# An antibody Fv against a Macrococcus ArsD family protein

The target was an arsenic metallochaperone of the ArsD family from Macrococcus, with the sequence: MLVIYEDLSTVSDSDRFNIAMMINQLEQNHIEVTHYDIHEQPEAFNDPIKEIMQTEELPITVMNGEVIKTSAYLTQEEAGELIIVNQLHGIGKRCTTEGCH

The starting binder paired heavy-chain (HC) and light-chain (LC) variable domains: VH: DVQLQESGPSLVKPSQTLSLTCSVTGDTSNINGVSWIRKFPGNRLEYMGYVSDDGDRFYNPSLKSRISITRDTSKNQYYLDLNSVTTEDTATYYCANPNLEYWGQGTLVTVSA VL: DIVLTQSPATLSVTPGNSVSLSCRASQSVNRLLHWYQQKSHESPRLLIKAMGKLASGIPSRFSGSGSGTDFTLSINSVETEDFGMYFCQQGLYLPFTFGGGTKLEIK

Backbone model:
Amino acid sequence: MLVIYEDLSTVSDSDRFNIAMMINQLEQNHIEVTHYDIHEQPEAFNDPIKEIMQTEELPITVMNGEVIKTSAYLTQEEAGELIIVNQLHGIGKRCTTEGCH
Amino acid sequence: DVQLQESGPSLVKPSQTLSLTCSVTGDTSNINGVSWIRKFPGNRLEYMGYVSDDGDRFYNPSLKSRISITRDTSKNQYYLDLNSVTTEDTATYYCANPNLEYWGQGTLVTVSA
Amino acid sequence: DIVLTQSPATLSVTPGNSVSLSCRASQSVNRLLHWYQQKSHESPRLLIKAMGKLASGIPSRFSGSGSGTDFTLSINSVETEDFGMYFCQQGLYLPFTFGGGTKLEIK
Repeated sequence: MLVIYEDLSTVSDSDRFNIAMMINQLEQNHIEVTHYDIHEQPEAFNDPIKEIMQTEELPITVMNGEVIKTSAYLTQEEAGELIIVNQLHGIGKRCTTEGCH
Repeated sequence: DVQLQESGPSLVKPSQTLSLTCSVTGDTSNINGVSWIRKFPGNRLEYMGYVSDDGDRFYNPSLKSRISITRDTSKNQYYLDLNSVTTEDTATYYCANPNLEYWGQGTLVTVSA
Repeated sequence: DIVLTQSPATLSVTPGNSVSLSCRASQSVNRLLHWYQQKSHESPRLLIKAMGKLASGIPSRFSGSGSGTDFTLSINSVETEDFGMYFCQQGLYLPFTFGGGTKLEIK
């Protein structure tokens, strides 16, 4: 499960479309995406996320409880790499957006 | 100050391919792709899909086996092909920018024998 | 796909009165909901873009409110040029989806 902590009021209309594309790619590949906007669901921003926000900007993307990106959304290329990593976790290999280990 | 204009046939026979062109003119600096939308008789709107200037594509799953959206970046033209049409594809077809702020005038396409 | 349900289907109003049009989403779309006006023989015209913002050139008698699943388009003091169809559209998830429309007509 992937969670995005964001501030949609600062996102341009063009970027919103690109975000919708990235999310669609993840969900088509069975990665469920949850969005929390700081103005709409402020209660979802727990103490760990608030602590990260002291030094990092939104958006903050969390995959299975682990922060994987801050201060920018995933690109479609990064989402594709994450899909590959997620599939390999199911077969015992570990890969990150930086490569397989 | 941007203009989008649909063009193509107004009548297509069943089983043929519907082919439309969207021409983009004027201040194109904020146009980085085109979405296609259609409006059926009875006022139902359907988002068909999109192509970006970078070549990224999305097709509505309801149309995925029949639809192709392409572009010619040298001409500021975007193309919709819808294969194997039936009378259920009769609609007014629009092109728009990706986030649907600027729409063309629309073109009515009738699918009839 | 996210279903948008607009109500009422038809709304009759005397010019000068105010109206509210409803759009309900089958799941939360946060505040990424657009409103369009379409008059006879015209293309859709964007009225309210995401985050409840007025689109360029739209009179201030139009306003959008709501978040999550329940959204409202308000028209304060309806004018004769306001009659026509109104559609909502969600812009958070692909494919983008539209409501079935509300026809605003003279009473």

The site centered on a helical face of the target bearing Phe17, Ala20, Met21 and Asn24, bordered by Leu8 and the charged Asp13, Arg16, Glu27 and Glu40. All structures and changes in binding were computed, and none was confirmed by measurement.

Numbering is sequential along each chain, and residues without an HC or LC label belong to the target. Each round modified the parent, meaning the best design up to that point.

## The rim of the site

In round 1, the binder with HC Asp56Tyr, LC Leu92Glu and LC Tyr93Met was predicted to bind less avidly than the parent. HC Asp56 had hydrogen-bonded to Gln76, LC Leu92 had grazed Ala20 and His35, and LC Tyr93 had rested against Ile23 and His35. The variant could not be placed reliably on the target, and no single replacement could be blamed.

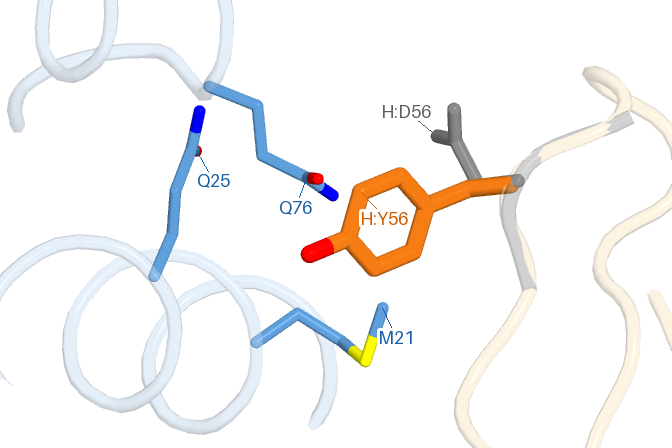
HC Asp56Tyr is overlaid on the parent's pose, with the old side chain gray, the new one orange, and target Met21, Gln25 and Gln76 blue. Each close-up shows one of several predicted models, with close polar atoms joined by dashes; the description keeps to bonds found in a majority of the models.

Following HC Glu101Asp in round 2, the modeled complex was about equally stable, so the parent stood. This CDR-H3 position lay near Asp13, and shortening the side chain left the like charges close together.

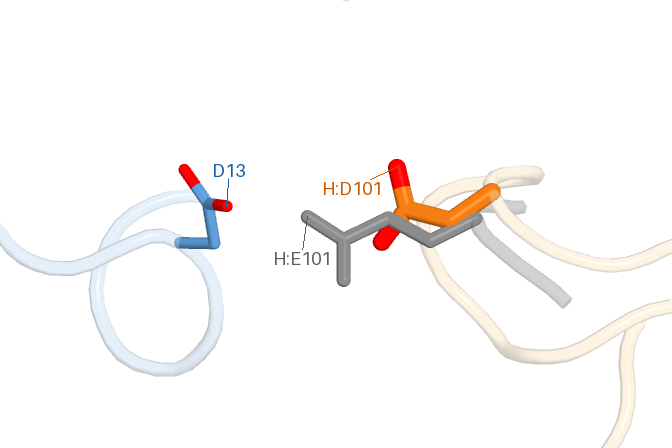
HC Glu101Asp is shown with target Asp13.

In the presence of HC Glu101Asn in round 3, predicted binding appeared essentially unaffected. The neutral amide removed the like-charge pairing but formed no lasting contact, suggesting that the repulsion had cost little. HC Glu101 stayed.

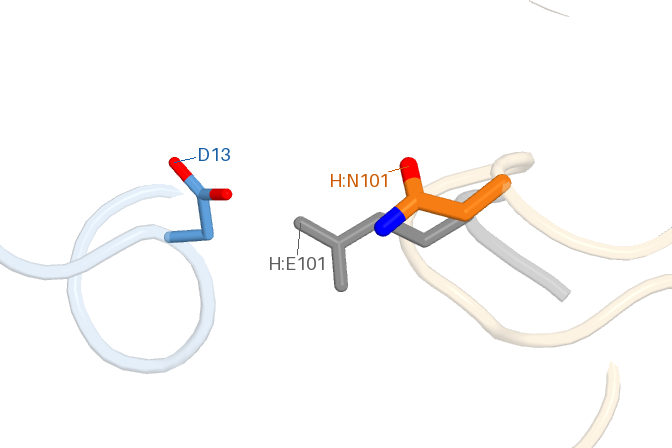
HC Glu101Asn is shown with target Asp13.

## CDR-L3 and CDR-H2 across the helical face

Round 4 evaluated LC Tyr93Arg, and the prediction was favorable. Where tyrosine had packed against Ile23 and His35, arginine formed a salt bridge with Glu27 and a hydrogen bond to the Val33 backbone. Its long, positive side chain apparently suited this polar edge. LC Ala50 also gained packing against Arg16, as did LC Leu92 against His35. This variant became the parent.

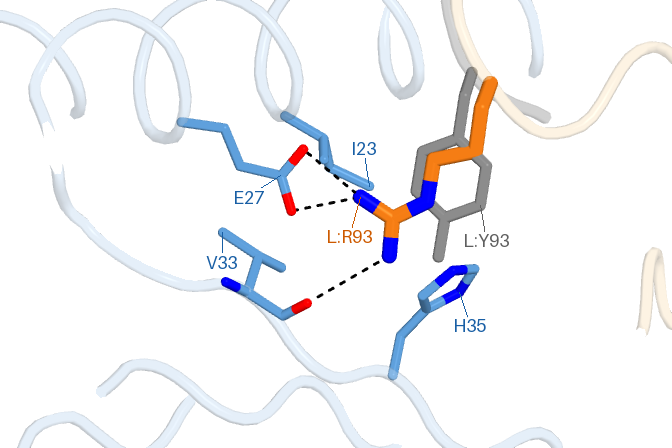
LC Tyr93Arg is shown with target Ile23, Glu27, Val33 and His35.

In round 5, LC Leu94Asp was predicted to hinder binding severely and was discarded. Leucine had covered Ala20, Met21 and Asn24, whereas the aspartate variant had no dependable pose. Burying a carboxylate against this largely nonpolar patch would probably strip it of water without supplying a partner.

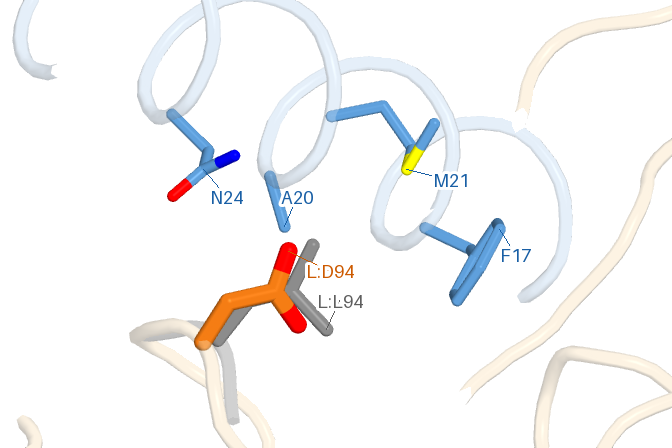
LC Leu94Asp is overlaid on the parent's pose beside target Phe17, Ala20, Met21 and Asn24.

The round 6 binder, with HC Phe58Tyr, LC Ala50Val and LC Leu94Arg, was expected to bind far less avidly and was also dropped. In the parent, HC Phe58 lay against Met21 and Asn24, and LC Ala50 against Arg16. No trustworthy pose emerged for the variant. Another charge in place of LC Leu94 was a plausible cause, although the other replacements may have contributed.

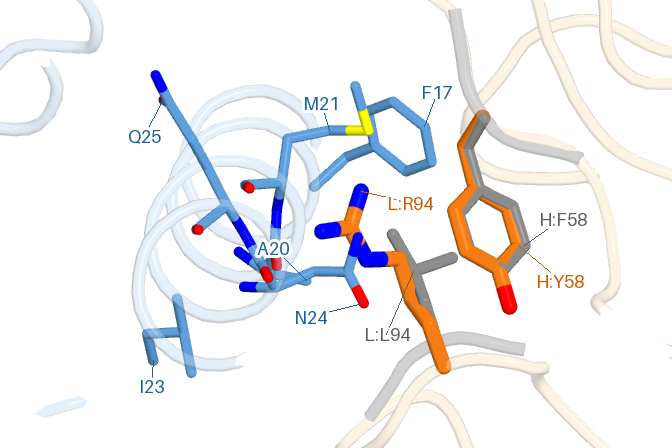
LC Leu94Arg and HC Phe58Tyr are overlaid on the parent's pose beside target Phe17, Ala20, Met21, Ile23, Asn24 and Gln25.

Following HC Tyr50Phe in round 7, the computed complex was more stable, and the replacement was kept. Both rings packed against Phe17 and Met21, so the contacts did not explain the gain. Shedding a hydroxyl beside nonpolar residues may have helped.

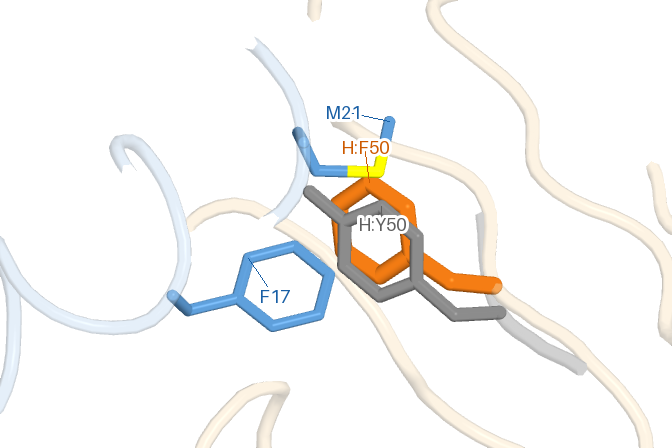
HC Tyr50Phe is shown with target Phe17 and Met21.

In the presence of HC Phe50Asp, LC Met51Asn and LC Leu92Asp in round 8, predicted binding appeared greatly diminished, and the parent was retained. The original side chains had packed against Phe17 and Met21, Leu8 and Ser9, and His35, respectively. Making them all small and polar left the pose uncertain, probably through lost hydrophobic packing.

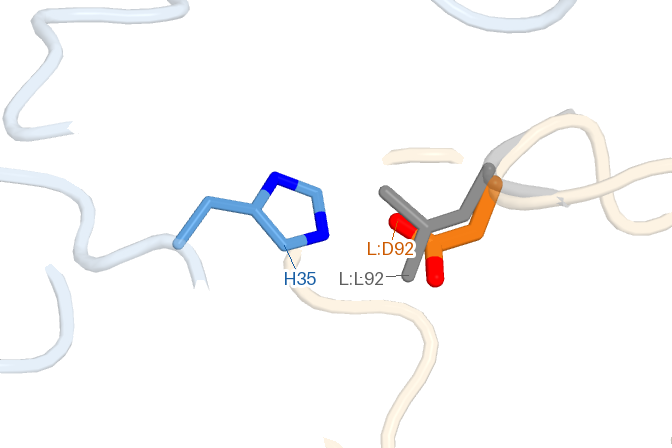
LC Leu92Asp is overlaid on the parent's pose beside target His35.

Round 9 evaluated HC Phe50Tyr, LC Met51Phe and LC Leu92Tyr together, and the computed verdict was favorable. The restored HC Tyr50 still met Phe17 and Met21. LC Phe51 kept methionine's contacts with Leu8 and Ser9 and extended to Arg16, while LC Tyr92 only brushed Leu8, Ala20 and His35. Elsewhere, LC Asn30 lost its hydrogen bond to Gln41, LC Arg31 its packing on Glu40, and LC Leu32 its packing on Leu8. The broader reach of LC Phe51 may have helped, but its share was not isolated. All three replacements were carried forward.

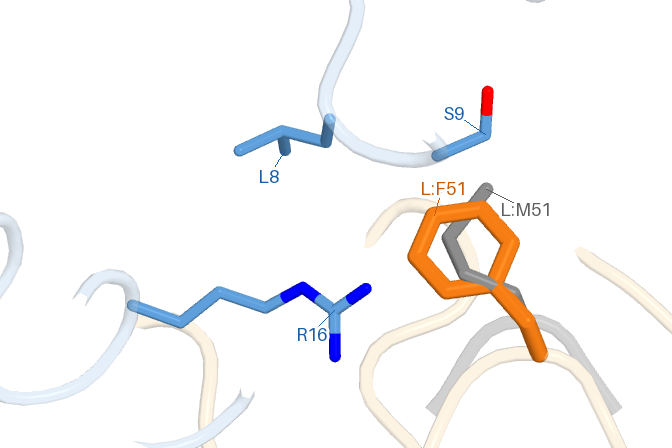
LC Met51Phe is shown with target Leu8, Ser9 and Arg16.

## Around Phe17

In round 10, HC Asn30Ile, HC Arg57Leu and LC Phe96Leu were together predicted to help binding, giving a new parent. HC position 30 made no stable contact before or after, HC position 57 still only grazed Met21, and LC Leu96 packed against Phe17 as phenylalanine had. HC Asp56 lost its hydrogen bond to Gln76. These contacts offered no clear reason for the improvement.

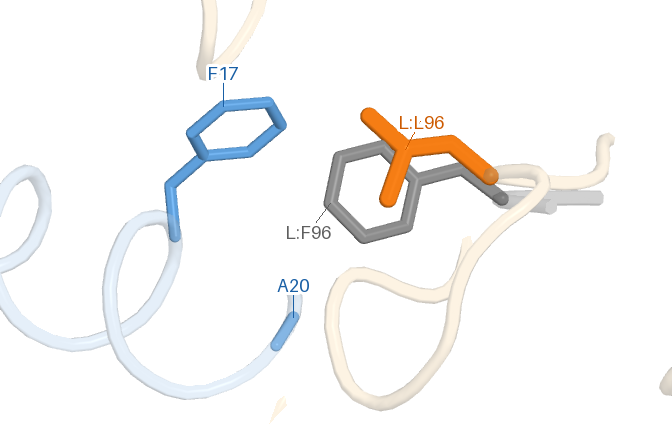
LC Phe96Leu is shown with target Phe17 and Ala20.

In round 11, the binder with LC Leu96Ile was expected to bind less avidly, so leucine remained. Both isomers touched Phe17. Branching closer to the backbone may have fitted less well, although the contacts revealed no difference.

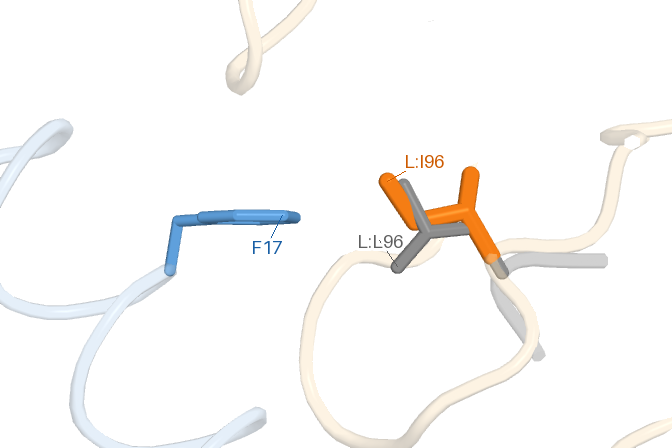
LC Leu96Ile is shown with target Phe17.

## CDR-L1 and CDR-L2 near Leu8

Following LC Asn30Pro in round 12, the modeled complex was much less stable, and the variant was rejected. Proline preserved packing against Leu8 and Glu40, and LC Tyr92 gained packing on His35, so the contacts did not account for the drop. Proline restricts the backbone and lacks an amide hydrogen, which may have strained CDR-L1.

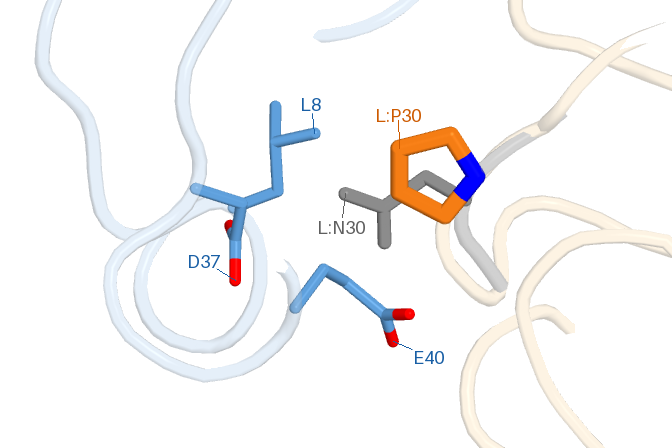
LC Asn30Pro is shown with target Leu8, Asp37 and Glu40.

In the presence of LC Phe51Asp in round 13, predicted binding appeared diminished, leaving the parent unchanged. The ring had covered Leu8, Ser9 and Arg16, whereas aspartate only skimmed Arg16 despite their opposite charges. The salt bridge from LC Lys49 to Asp13 also disappeared. Added packing of LC Ala50 on Arg16 and LC Tyr92 on His35 evidently did not compensate.

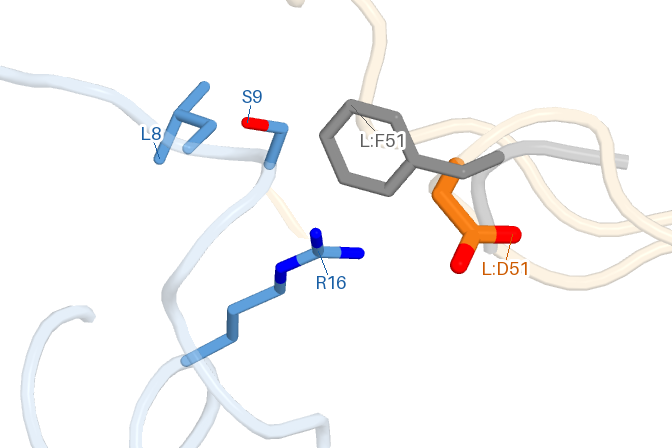
LC Phe51Asp is shown with target Leu8, Ser9 and Arg16.

Round 14 evaluated LC Arg31Ile, and the prediction was strongly unfavorable, so arginine stayed. It had made only marginal contact with Glu40 in the parent. Isoleucine packed against Leu8 instead, and LC Tyr92 settled against His35, leaving the decline unexplained by contacts. A branched, nonpolar side chain may have been a poor fit for this loop.

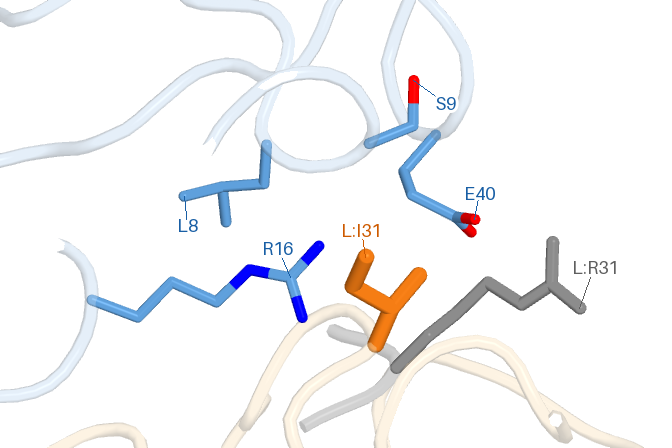
LC Arg31Ile is shown with target Leu8, Ser9, Arg16 and Glu40.

## From Met21 toward Gln76

In round 15, HC Tyr50Trp, HC Leu57Val and LC Leu94Trp were predicted to hinder binding and were not kept. HC Trp50 retained Phe17 and Met21, while HC Val57 lost leucine's slight contact with Met21. LC Trp94 held Met21 and Asn24 but gave up Phe17 and Ala20, both reached by leucine in this parent. The indole may have been too bulky, though its effect was not tested alone.

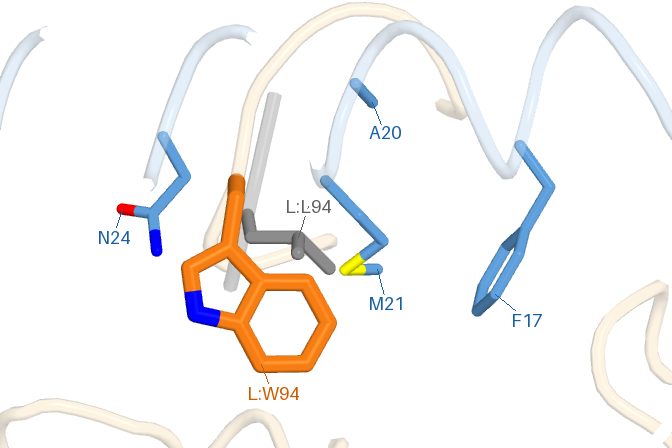
LC Leu94Trp is shown with target Phe17, Ala20, Met21 and Asn24.

The round 16 binder, with HC Asn32Asp, HC Asp56Tyr and LC Arg31Ser, was expected to bind more avidly and replaced the parent. HC Asp32 came lightly against Ser14 and Asn18, where asparagine had made no stable contact. HC Tyr56 packed against Gln76, which aspartate had only grazed along with Met21. LC Ser31, like arginine, just reached Glu40, while LC Ser67 lost its hydrogen bond to that residue.

Credit could not be divided. However, a positive charge at LC position 31 was evidently dispensable here, and HC Asp56Tyr, also present in round 1, had fared differently with other partners and another parent.

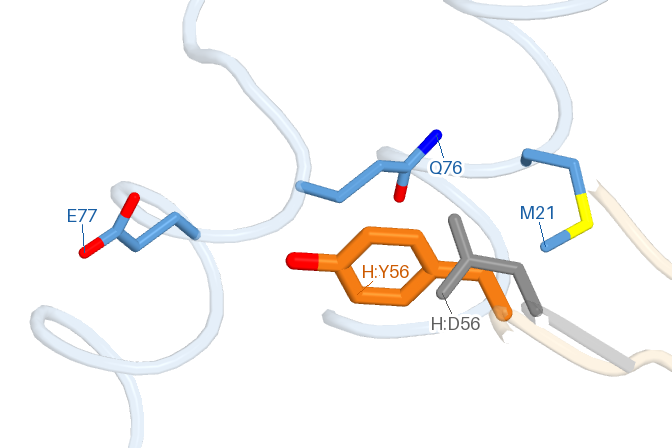
HC Asp56Tyr is shown with target Met21, Gln76 and Glu77.

## What the target wants from a binder

The round 16 design was the best overall, with a confidently modeled interface and predicted binding far better than at the start. Its sequence was: VH: DVQLQESGPSLVKPSQTLSLTCSVTGDTSIIDGVSWIRKFPGNRLEYMGYVSDDGYLFYNPSLKSRISITRDTSKNQYYLDLNSVTTEDTATYYCANPNLEYWGQGTLVTVSA VL: DIVLTQSPATLSVTPGNSVSLSCRASQSVNSLLHWYQQKSHESPRLLIKAFGKLASGIPSRFSGSGSGTDFTLSINSVETEDFGMYFCQQGYRLPLTFGGGTKLEIK

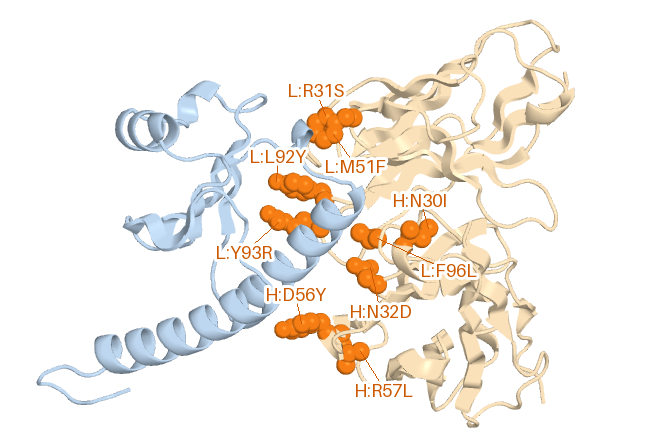
The whole final complex is shown with the target pale blue, the binder pale orange, and side chains that differ from the start as orange spheres.

The predictions favored hydrophobic coverage of the helix bearing Phe17 and Met21. HC Tyr50, HC Phe58, HC Pro98, LC Leu94 and LC Leu96 carried this center, with tyrosine or phenylalanine serving at HC position 50 and leucine preferred at both LC positions. Beside it, LC Asn30, LC Leu32 and LC Phe51 covered the region around Leu8 and Arg16, and HC Tyr56 rested against Gln76.

Positive charges appeared to suit the acidic rim, where LC Lys49 paired with Asp13. LC Arg93 was favored when it first reached Glu27, although that salt bridge was not among the final model's main contacts.

The predictions argued against charge at LC position 94, aspartate in place of LC Phe51, proline at LC position 30, and isoleucine at LC positions 31 and 96. More tentatively, they disfavored tryptophans at the center and small polar residues in place of its hydrophobic ones.